How does a small helical protein grip a surface of strands and loops, where greasy side chains lie among charged groups and exposed backbone? Burying the greasy parts pays, but polar groups stripped of water need new partners. That is the problem posed by this target, a DNA transformation protein from Gammaproteobacteria.

Target: MLHSLNEVDFTERVLQLIPGADRVQLRRMFGGVGLFEHNAMFAIAVNDQLYLKADATTRTEFERRGLERFHYDTNDQSLTLDFYHAPAEVFRHNRDMALWVNRARAAAFRGKTNAANH

Starting binder, 87 residues: SLPIPERLALIKREVEASKLSEDTKNIILIQIARLLQAYETLKAAEKAKKKGLAKKVKPPKYTEAEIEAGLQEVERFQAEPEAEAAQ

Computed backbone of the complex, before any changes:
Amino acid sequence: MLHSLNEVDFTERVLQLIPGADRVQLRRMFGGVGLFEHNAMFAIAVNDQLYLKADATTRTEFERRGLERFHYDTNDQSLTLDFYHAPAEVFRHNRDMALWVNRARAAAFRGKTNAANH
Amino acid sequence: SLPIPERLALIKREVEASKLSEDTKNIILIQIARLLQAYETLKAAEKAKKKGLAKKVKPPKYTEAEIEAGLQEVERFQAEPEAEAAQ
């Protein structure tokens, strides 16, 4: 019980900081919480860390800052998502949270639109 | 019903054979991998407890009920990834 509540508590703090939190749908995923808008996941909260959706348009902004891509390694394989650790300033400055979250929302919508067309 | 590892293996096979996007496949595969790891940790801790060796194994983060709940969320996600957001 206590361990599962930590992820919910962190996610609630994230929602307090992002614009338009009333539009966000939370889906519990094992080991974390997915943040969805319009049926597209734009962020993941895992182990008290926030990861933000990237794509070809935005990926260099994360890489330039040395932010790590989400990965999960097993004995058999390395699994990745196109999600990057949020820069620390999103928790210190509301403007930075809004900028990076809206960038992630846009990447998620571009990905949803491209998958639906192809 | 089937044991948790067997149910996870069935979902994995279905996902790998599906026409889902690579990101969607990997989201589901990561959840499966996390559930298997949690289950193995839980069973190792149960086995070690029976032998009086509980201090020598990683303590489990999740109960079996929490692992079962996570498996059910994966099943719902895999079956209706877009429909679930309508609720």

All structures here are predicted, and every verdict on binding is a computed judgment of the modelled interface, not a measurement. Initially, the binder's second helix lies across target Phe30, Met41, Phe70, Tyr72, Leu79 and Leu81, while its third reaches target Met29 and Phe36. Each design makes swaps in the best binder so far, the baseline, and is compared with it.

Problem. What do p.Leu35Ala in helix 2, p.Phe77Tyr in helix 3 and p.Glu82Leu in the tail do together?

Solution. The combination is predicted to be neutral, so the baseline stays. Ala35 still meets target Phe30, Tyr77 adds target Arg27 to its neighbours, and Leu82 settles against target Phe36. Extra contact need not mean progress.

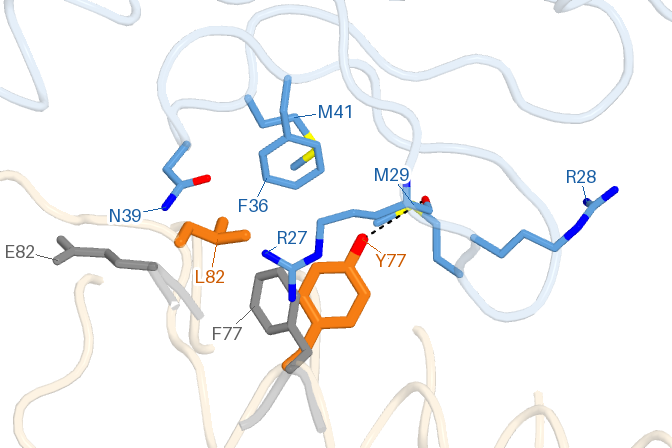
The p.Phe77Tyr and p.Glu82Leu swaps near target Arg27, Met29 and Phe36, with old side chains gray, new ones orange and target residues blue. Dashes in these pictures mark polar contacts in a single prediction; some don't hold up in repeat predictions, and the text doesn't count them.

Problem. How does helix 2 respond to p.Asp23Asn with p.Leu35Gly?

Solution. The modelled interface deteriorates sharply, leaving no reliable binding geometry. Asn cannot form Asp23's salt bridge to target Lys53, and Gly lacks the side chain that met target Phe30, but neither swap can be blamed individually.

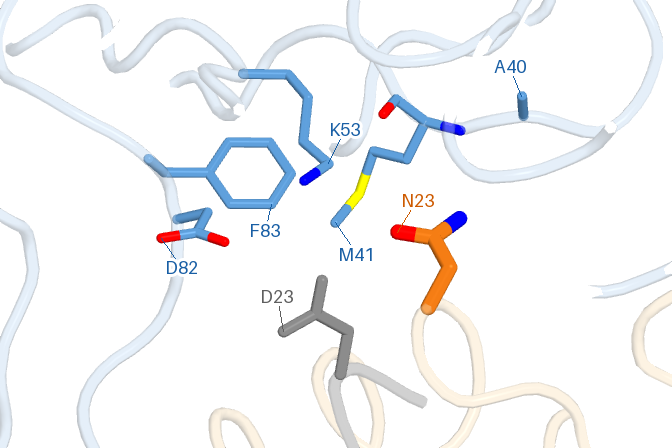
The p.Asp23Asn swap with target Met41, Lys53 and Asp82.

Problem. What follows from p.Ala65Glu in helix 3 and p.Glu82Asp in the tail?

Solution. The pair is predicted to be beneficial and enters the baseline. Position 65 makes no lasting target contact either way, and the shorter Asp82 only grazes target Phe36 and Asn39. These contacts do not explain the gain.

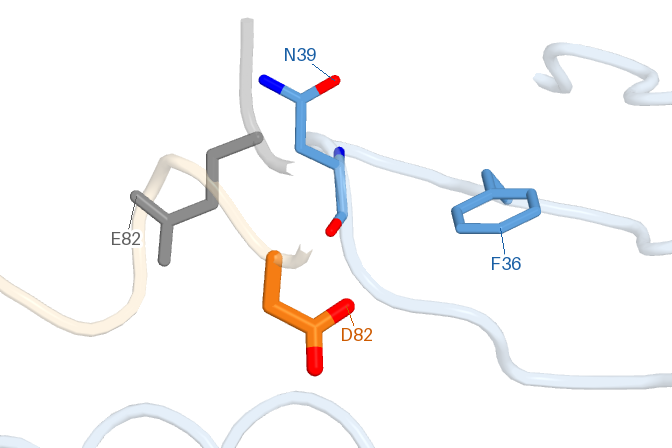
The p.Glu82Asp swap with target Phe36 and Asn39.

Problem. What happens with p.Arg34Glu and p.Leu35Tyr in helix 2, plus p.Glu84Leu in the tail?

Solution. The modelled interface deteriorates. Glu34 gains a hydrogen bond to target Tyr72, but Tyr35 leaves target Phe30 and Leu84 cannot hydrogen-bond to target Asn39 as Glu did. The binder shifts, pulling its Ile30 off target Phe70.

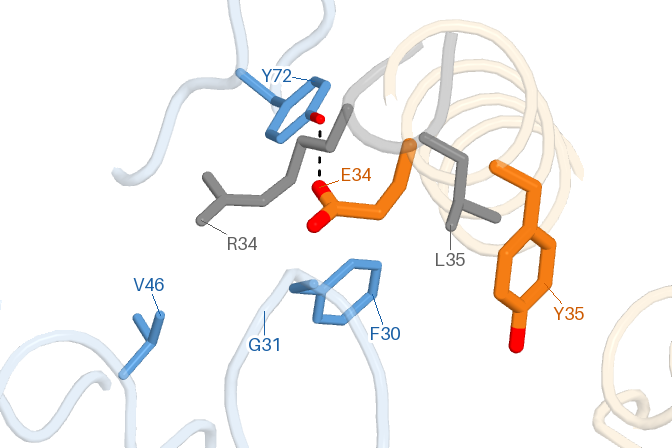
The p.Arg34Glu and p.Leu35Tyr swaps with target Phe30 and Tyr72.

Problem. How do p.Ala33Gly in helix 2 and p.Glu68Lys in helix 3 fare?

Solution. They are predicted to be deleterious. Position 68 stays clear of the target, while Gly33 lacks the methyl that rested on target Tyr72. The binder moves, and its Asn26 loses a hydrogen bond to target Thr80's backbone. That methyl may help seat the helix.

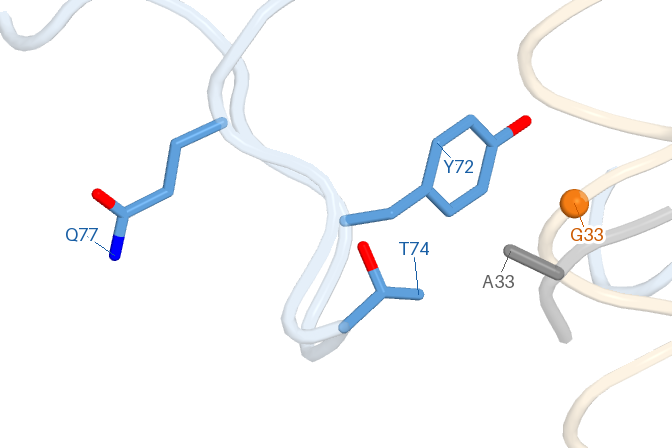
The p.Ala33Gly swap with target Tyr72 and Thr74.

Problem. What comes of p.Ile30Ser and p.Ala33Trp in helix 2, with p.Ala83Asn in the tail?

Solution. A large deterioration is predicted, and the binder cannot be placed with confidence. Ile30 had nestled among target Phe70, Tyr72, Leu79 and Leu81. Small, polar Ser probably fills that space poorly, and Trp33 may crowd target Tyr72, though neither is tested alone.

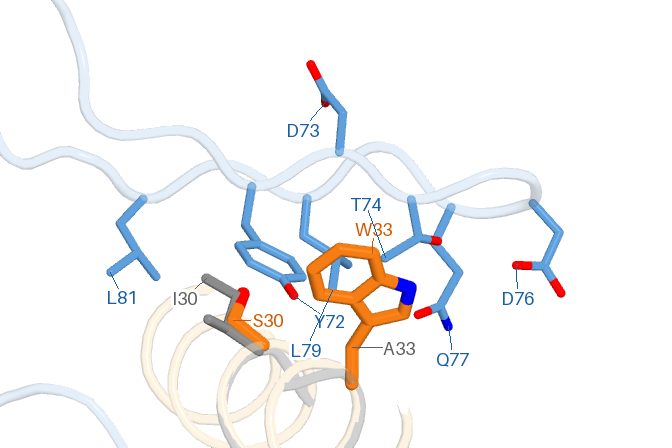
The p.Ile30Ser and p.Ala33Trp swaps, laid onto the earlier pose, with target Tyr72, Leu79 and Leu81.

Problem. What if helix 2 takes p.Arg34Asn, p.Leu35Gln and p.Gln37Asn?

Solution. This design is predicted to be strongly deleterious, with no trustworthy placement. Binder Arg34 and Leu35 had covered target Phe30, and Gln37 had brushed target Tyr72. Polar amides plausibly make a poor cover for these rings.

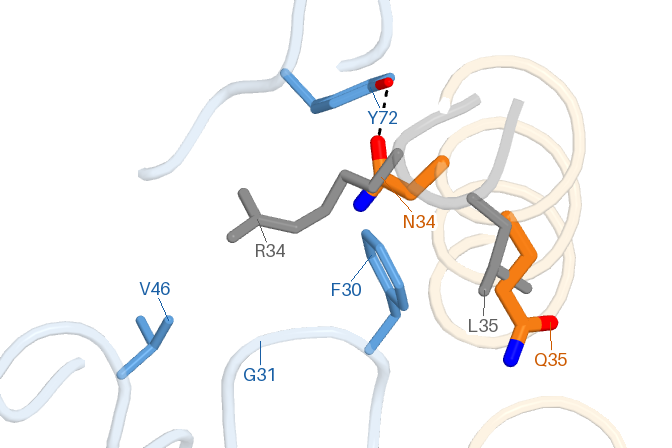
The p.Arg34Asn and p.Leu35Gln swaps with target Phe30 and Tyr72.

Problem. How does helix 3 take p.Gly70Ala with p.Phe77Tyr?

Solution. The modelled interface deteriorates. Ala70 meets target Phe30 more fully than Gly did, and Tyr77 leans on target Arg27 just as Phe does in this baseline. The contacts leave the loss unexplained.

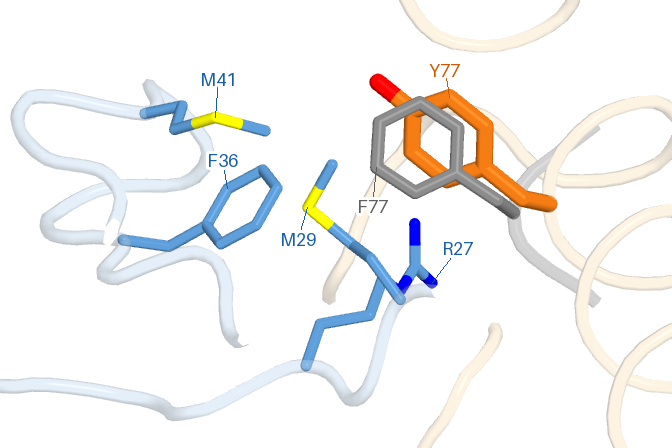
The p.Phe77Tyr swap with target Arg27, Met29 and Phe36.

Problem. What does p.Arg34Met, in helix 2, do alone?

Solution. The modelled interface improves, and Met34 is carried forward. Like Arg, it lies against target Phe30 and Tyr72, but its flexible chain is uncharged and probably cheaper to bury. Binder Gln31 also gains contact with target Phe30, and binder Phe77 with target Met29.

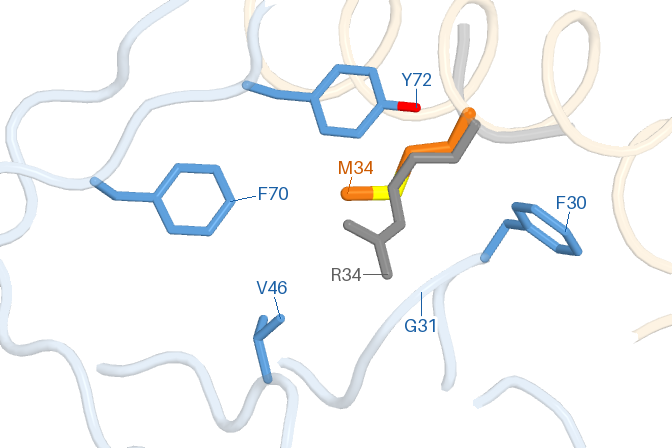
The p.Arg34Met swap with target Phe30 and Tyr72.

Problem. What results from p.Glu16Lys in helix 1 with p.Met34Arg?

Solution. The pair is predicted to be strongly deleterious. Arg34 hydrogen-bonds to target Phe30's backbone, but the contacts that arrived with Met disappear. The reversal likely explains part of the drop; Lys16, though away from the target, may contribute.

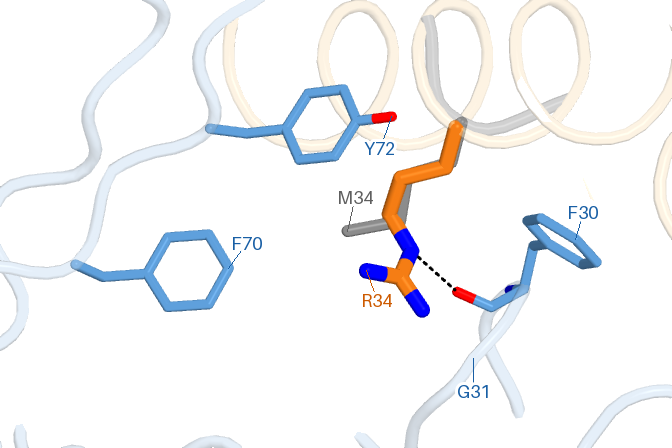
The p.Met34Arg swap with target Phe30, Gly31 and Tyr72.

Problem. How do p.Leu35Gly in helix 2 and p.Gly70Val in helix 3 work together?

Solution. The modelled interface improves, giving a new baseline. Gly35 nearly lets go of target Phe30, while Val70 presses against target Arg28, Met29 and Phe30. As the binder shifts, its Asp23 and Tyr62 gain hydrogen bonds to the backbone of target Asp82 and Gly31, respectively. Gly35 also appeared in an earlier collapse, so context seems to matter: here it may make room for Val70.

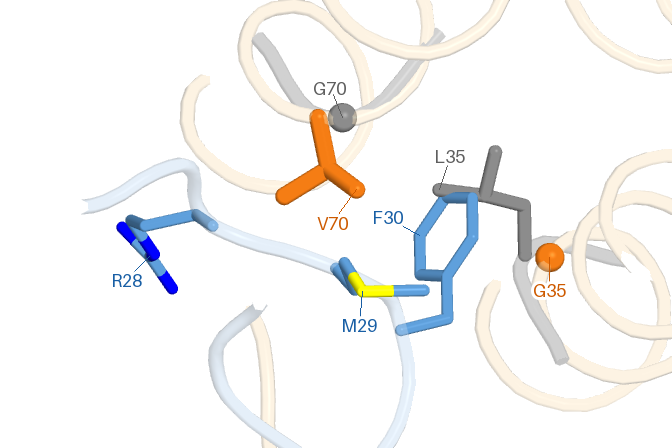
The p.Gly70Val and p.Leu35Gly swaps with target Arg28, Met29 and Phe30, the old binder laid onto the new pose.

Problem. What is the effect of p.Glu73Asp and p.Phe77Met in helix 3?

Solution. They are predicted to be deleterious. Shorter Asp73 no longer brushes target Arg27, and Met77 keeps the contact with target Phe36 but offers no ring. Either difference could matter.

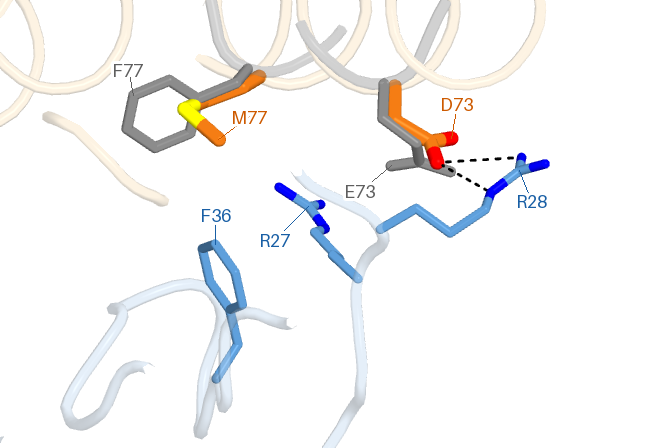
The p.Phe77Met and p.Glu73Asp swaps with target Arg27, Arg28 and Phe36.

Problem. What do p.Glu84Arg and p.Ala86Phe do in the tail?

Solution. The modelled interface deteriorates, and the binder adopts a different pose. Arg84 gives up Glu's contact with target Ala115, and Phe86, like Ala, finds no stable partner. Why the whole binder moves is unclear.

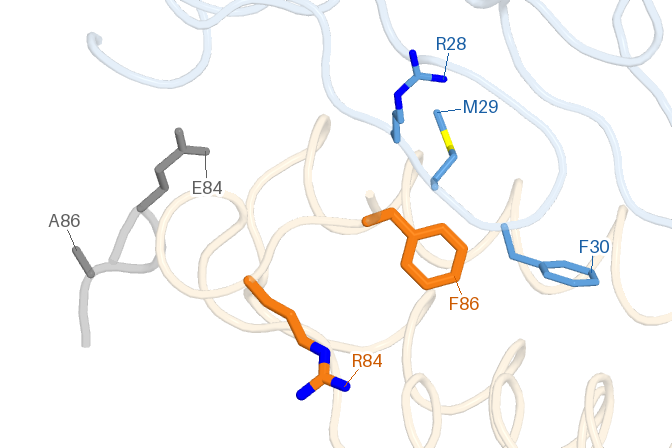
The p.Ala86Phe and p.Glu84Arg swaps with target Arg28, Met29 and Phe30, the old binder laid onto the new pose.

Problem. What about p.Gly35Met in helix 2 with p.Ala85Phe in the tail?

Solution. A steep decline is predicted. Met35 reaches target Phe30, while Phe85 merely skims target Arg27 and Asn39. The binder shifts, losing the backbone hydrogen bonds made by its Asp23 and Tyr62 and its Val70 contact with target Met29. Bulk at 35 may compete with Val70.

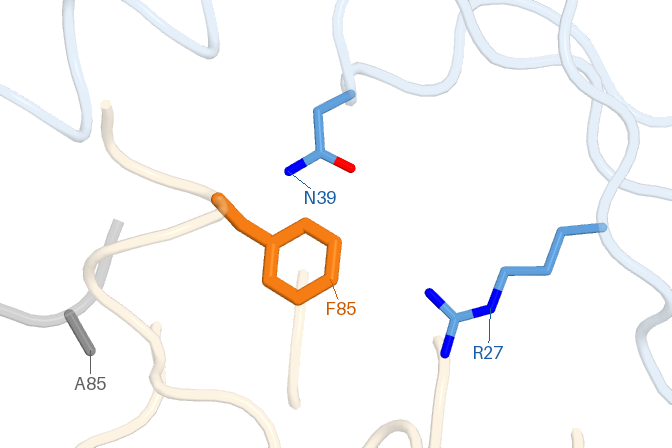
The p.Ala85Phe swap with target Arg27 and Asn39, the old binder laid onto the new pose.

Problem. How does helix 2 fare with p.Asp23Met and p.Ile30Leu?

Solution. The modelled interface deteriorates. Met23 lies against target Lys53 and Phe83 but gives up both the salt bridge and the backbone hydrogen bond. Leu30, branched differently from Ile, loses target Leu79, and binder Asn26 releases target Thr80. Both polar pairing and shape may be involved.

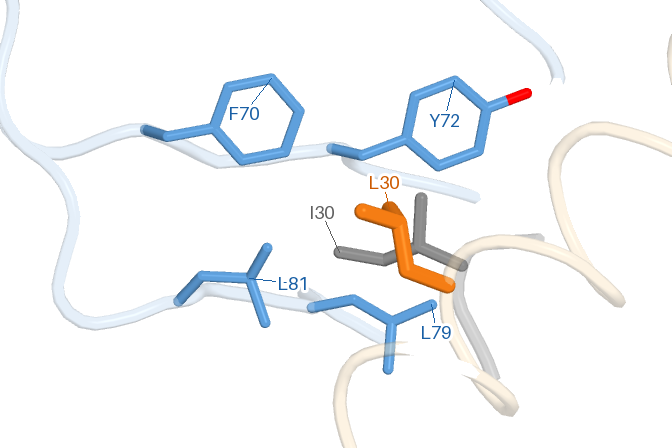
The p.Ile30Leu swap with target Phe70, Tyr72, Leu79 and Leu81.

Problem. What follows p.Gln31Val in helix 2 and p.Glu84Trp in the tail?

Solution. The design is predicted to be strongly deleterious. Val31 still touches target Met29 and Phe30 but has no amide to hydrogen-bond with the latter's backbone. Trp84 finds target Phe36, while the shifted binder's Phe77 loses that ring and its Glu80 loses a salt bridge to target Arg27.

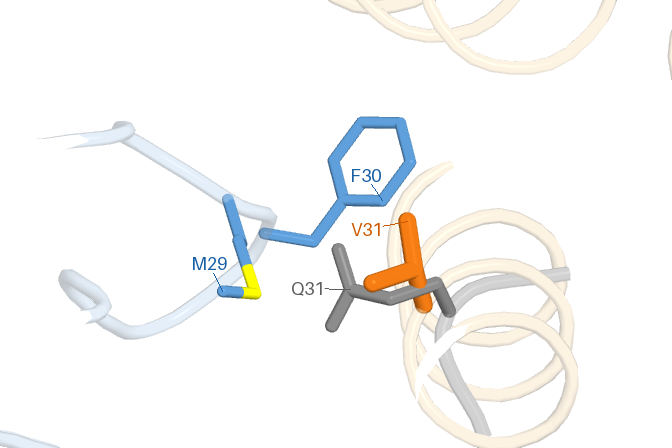
The p.Gln31Val swap with target Met29 and Phe30.

Problem. What do p.Asn26Asp and p.Gln31Trp do in helix 2?

Solution. The modelled interface deteriorates. Asp26, unable to donate a side-chain hydrogen bond, loses target Thr80's backbone. Trp31 spreads over target Arg27, Met29 and Phe36 and bonds to target Arg28's backbone instead of Phe30's. Its bulk may drive the shift that parts binder Ile27 from target Leu81.

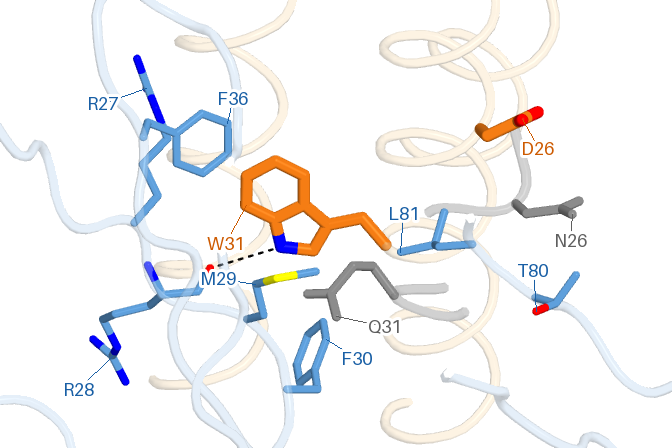
The p.Gln31Trp and p.Asn26Asp swaps with target Met29, Phe30, Phe36 and Thr80.

Problem. How does p.Met34Arg combine with p.Val70Gln in helix 3?

Solution. The modelled interface deteriorates markedly. Arg34 returns a charge to target Phe30 and Tyr72. Gln70 hydrogen-bonds to target Phe30's backbone but abandons target Arg28 and Met29. This region appears to prefer nonpolar cover.

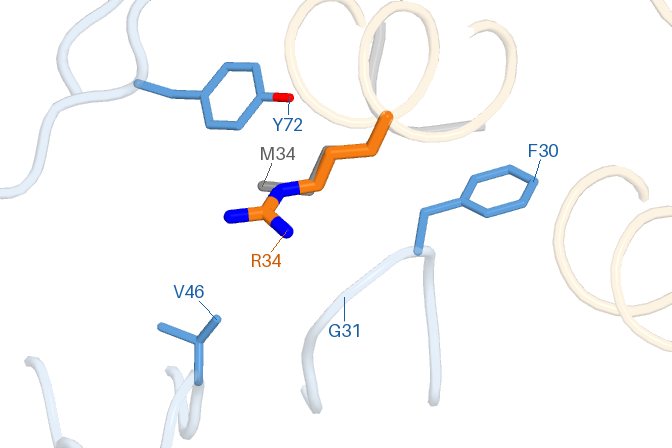
The p.Met34Arg swap with target Phe30, Gly31 and Tyr72.

Problem. What comes of p.Asp23Asn and p.Gln37Lys in helix 2, with p.Ala83Thr in the tail?

Solution. The trio is predicted to be beneficial and is kept. Asn23 gives up the salt bridge to target Lys53 but retains the hydrogen bond to target Asp82's backbone. Lys37, like Gln, only grazes target Tyr72. Thr83 adds a backbone-to-backbone hydrogen bond with target Lys112, and binder Val74 gains contact with target Phe30. Credit cannot be divided, but that salt bridge appears dispensable here.

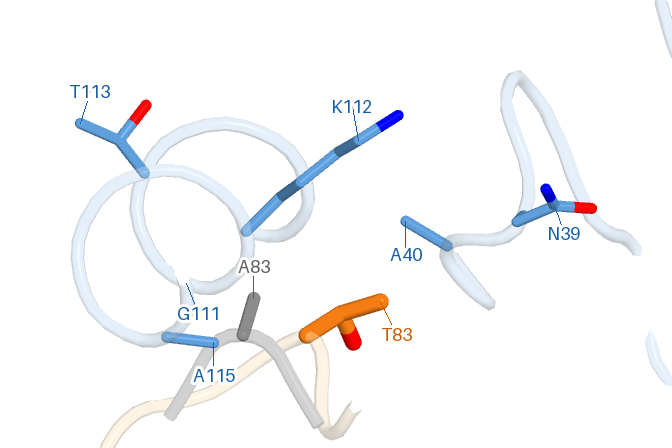
The p.Ala83Thr swap with target Asn39, Lys112 and Ala115.

This last design is the best overall, with a confidently modelled interface predicted to be far better than the starting one. It carries p.Asp23Asn, p.Arg34Met, p.Leu35Gly, p.Gln37Lys, p.Ala65Glu, p.Gly70Val, p.Glu82Asp and p.Ala83Thr.

Final binder: SLPIPERLALIKREVEASKLSENTKNIILIQIAMGLKAYETLKAAEKAKKKGLAKKVKPPKYTEEEIEAVLQEVERFQAEPDTEAAQ

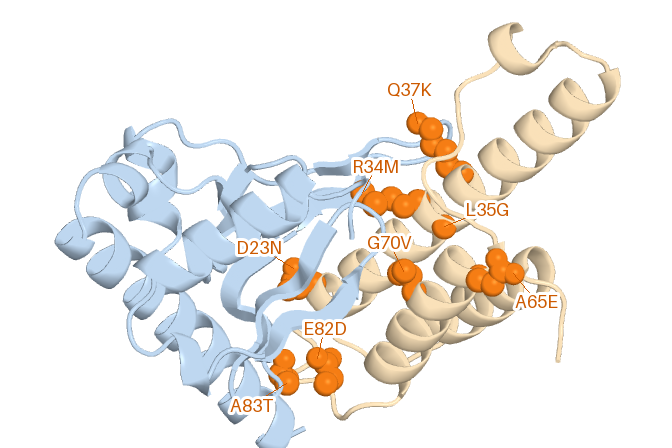
The final complex, with the target pale blue, the binder pale orange and side chains that differ from the start as orange spheres.

The predictions favor a binder that covers this target's rings with fitted nonpolar side chains: Ile30 among target Phe70, Tyr72, Leu79 and Leu81, Ile27 on target Met41 and Leu81, and small Ala33 against target Tyr72. Met34, the only swap isolated, suits target Phe30 and Tyr72 better than Arg does. Val70 paired with Gly35 fits around target Phe30, and Phe77 rests on target Phe36 and Met41.

They also favor polar groups that meet the target's backbone, at binder Asn23, Asn26, Gln31, Tyr62 and Thr83, with binder Glu73 and Glu80 pairing with target Arg27, and binder Glu84 with target Lys53. On evidence drawn mostly from combined swaps, they disfavor charged or polar residues at binder positions 30, 34 and 70, bulk at 35 alongside Val70, large aromatics in the tail, and giving up the backbone hydrogen bonds of Asn26 or Gln31.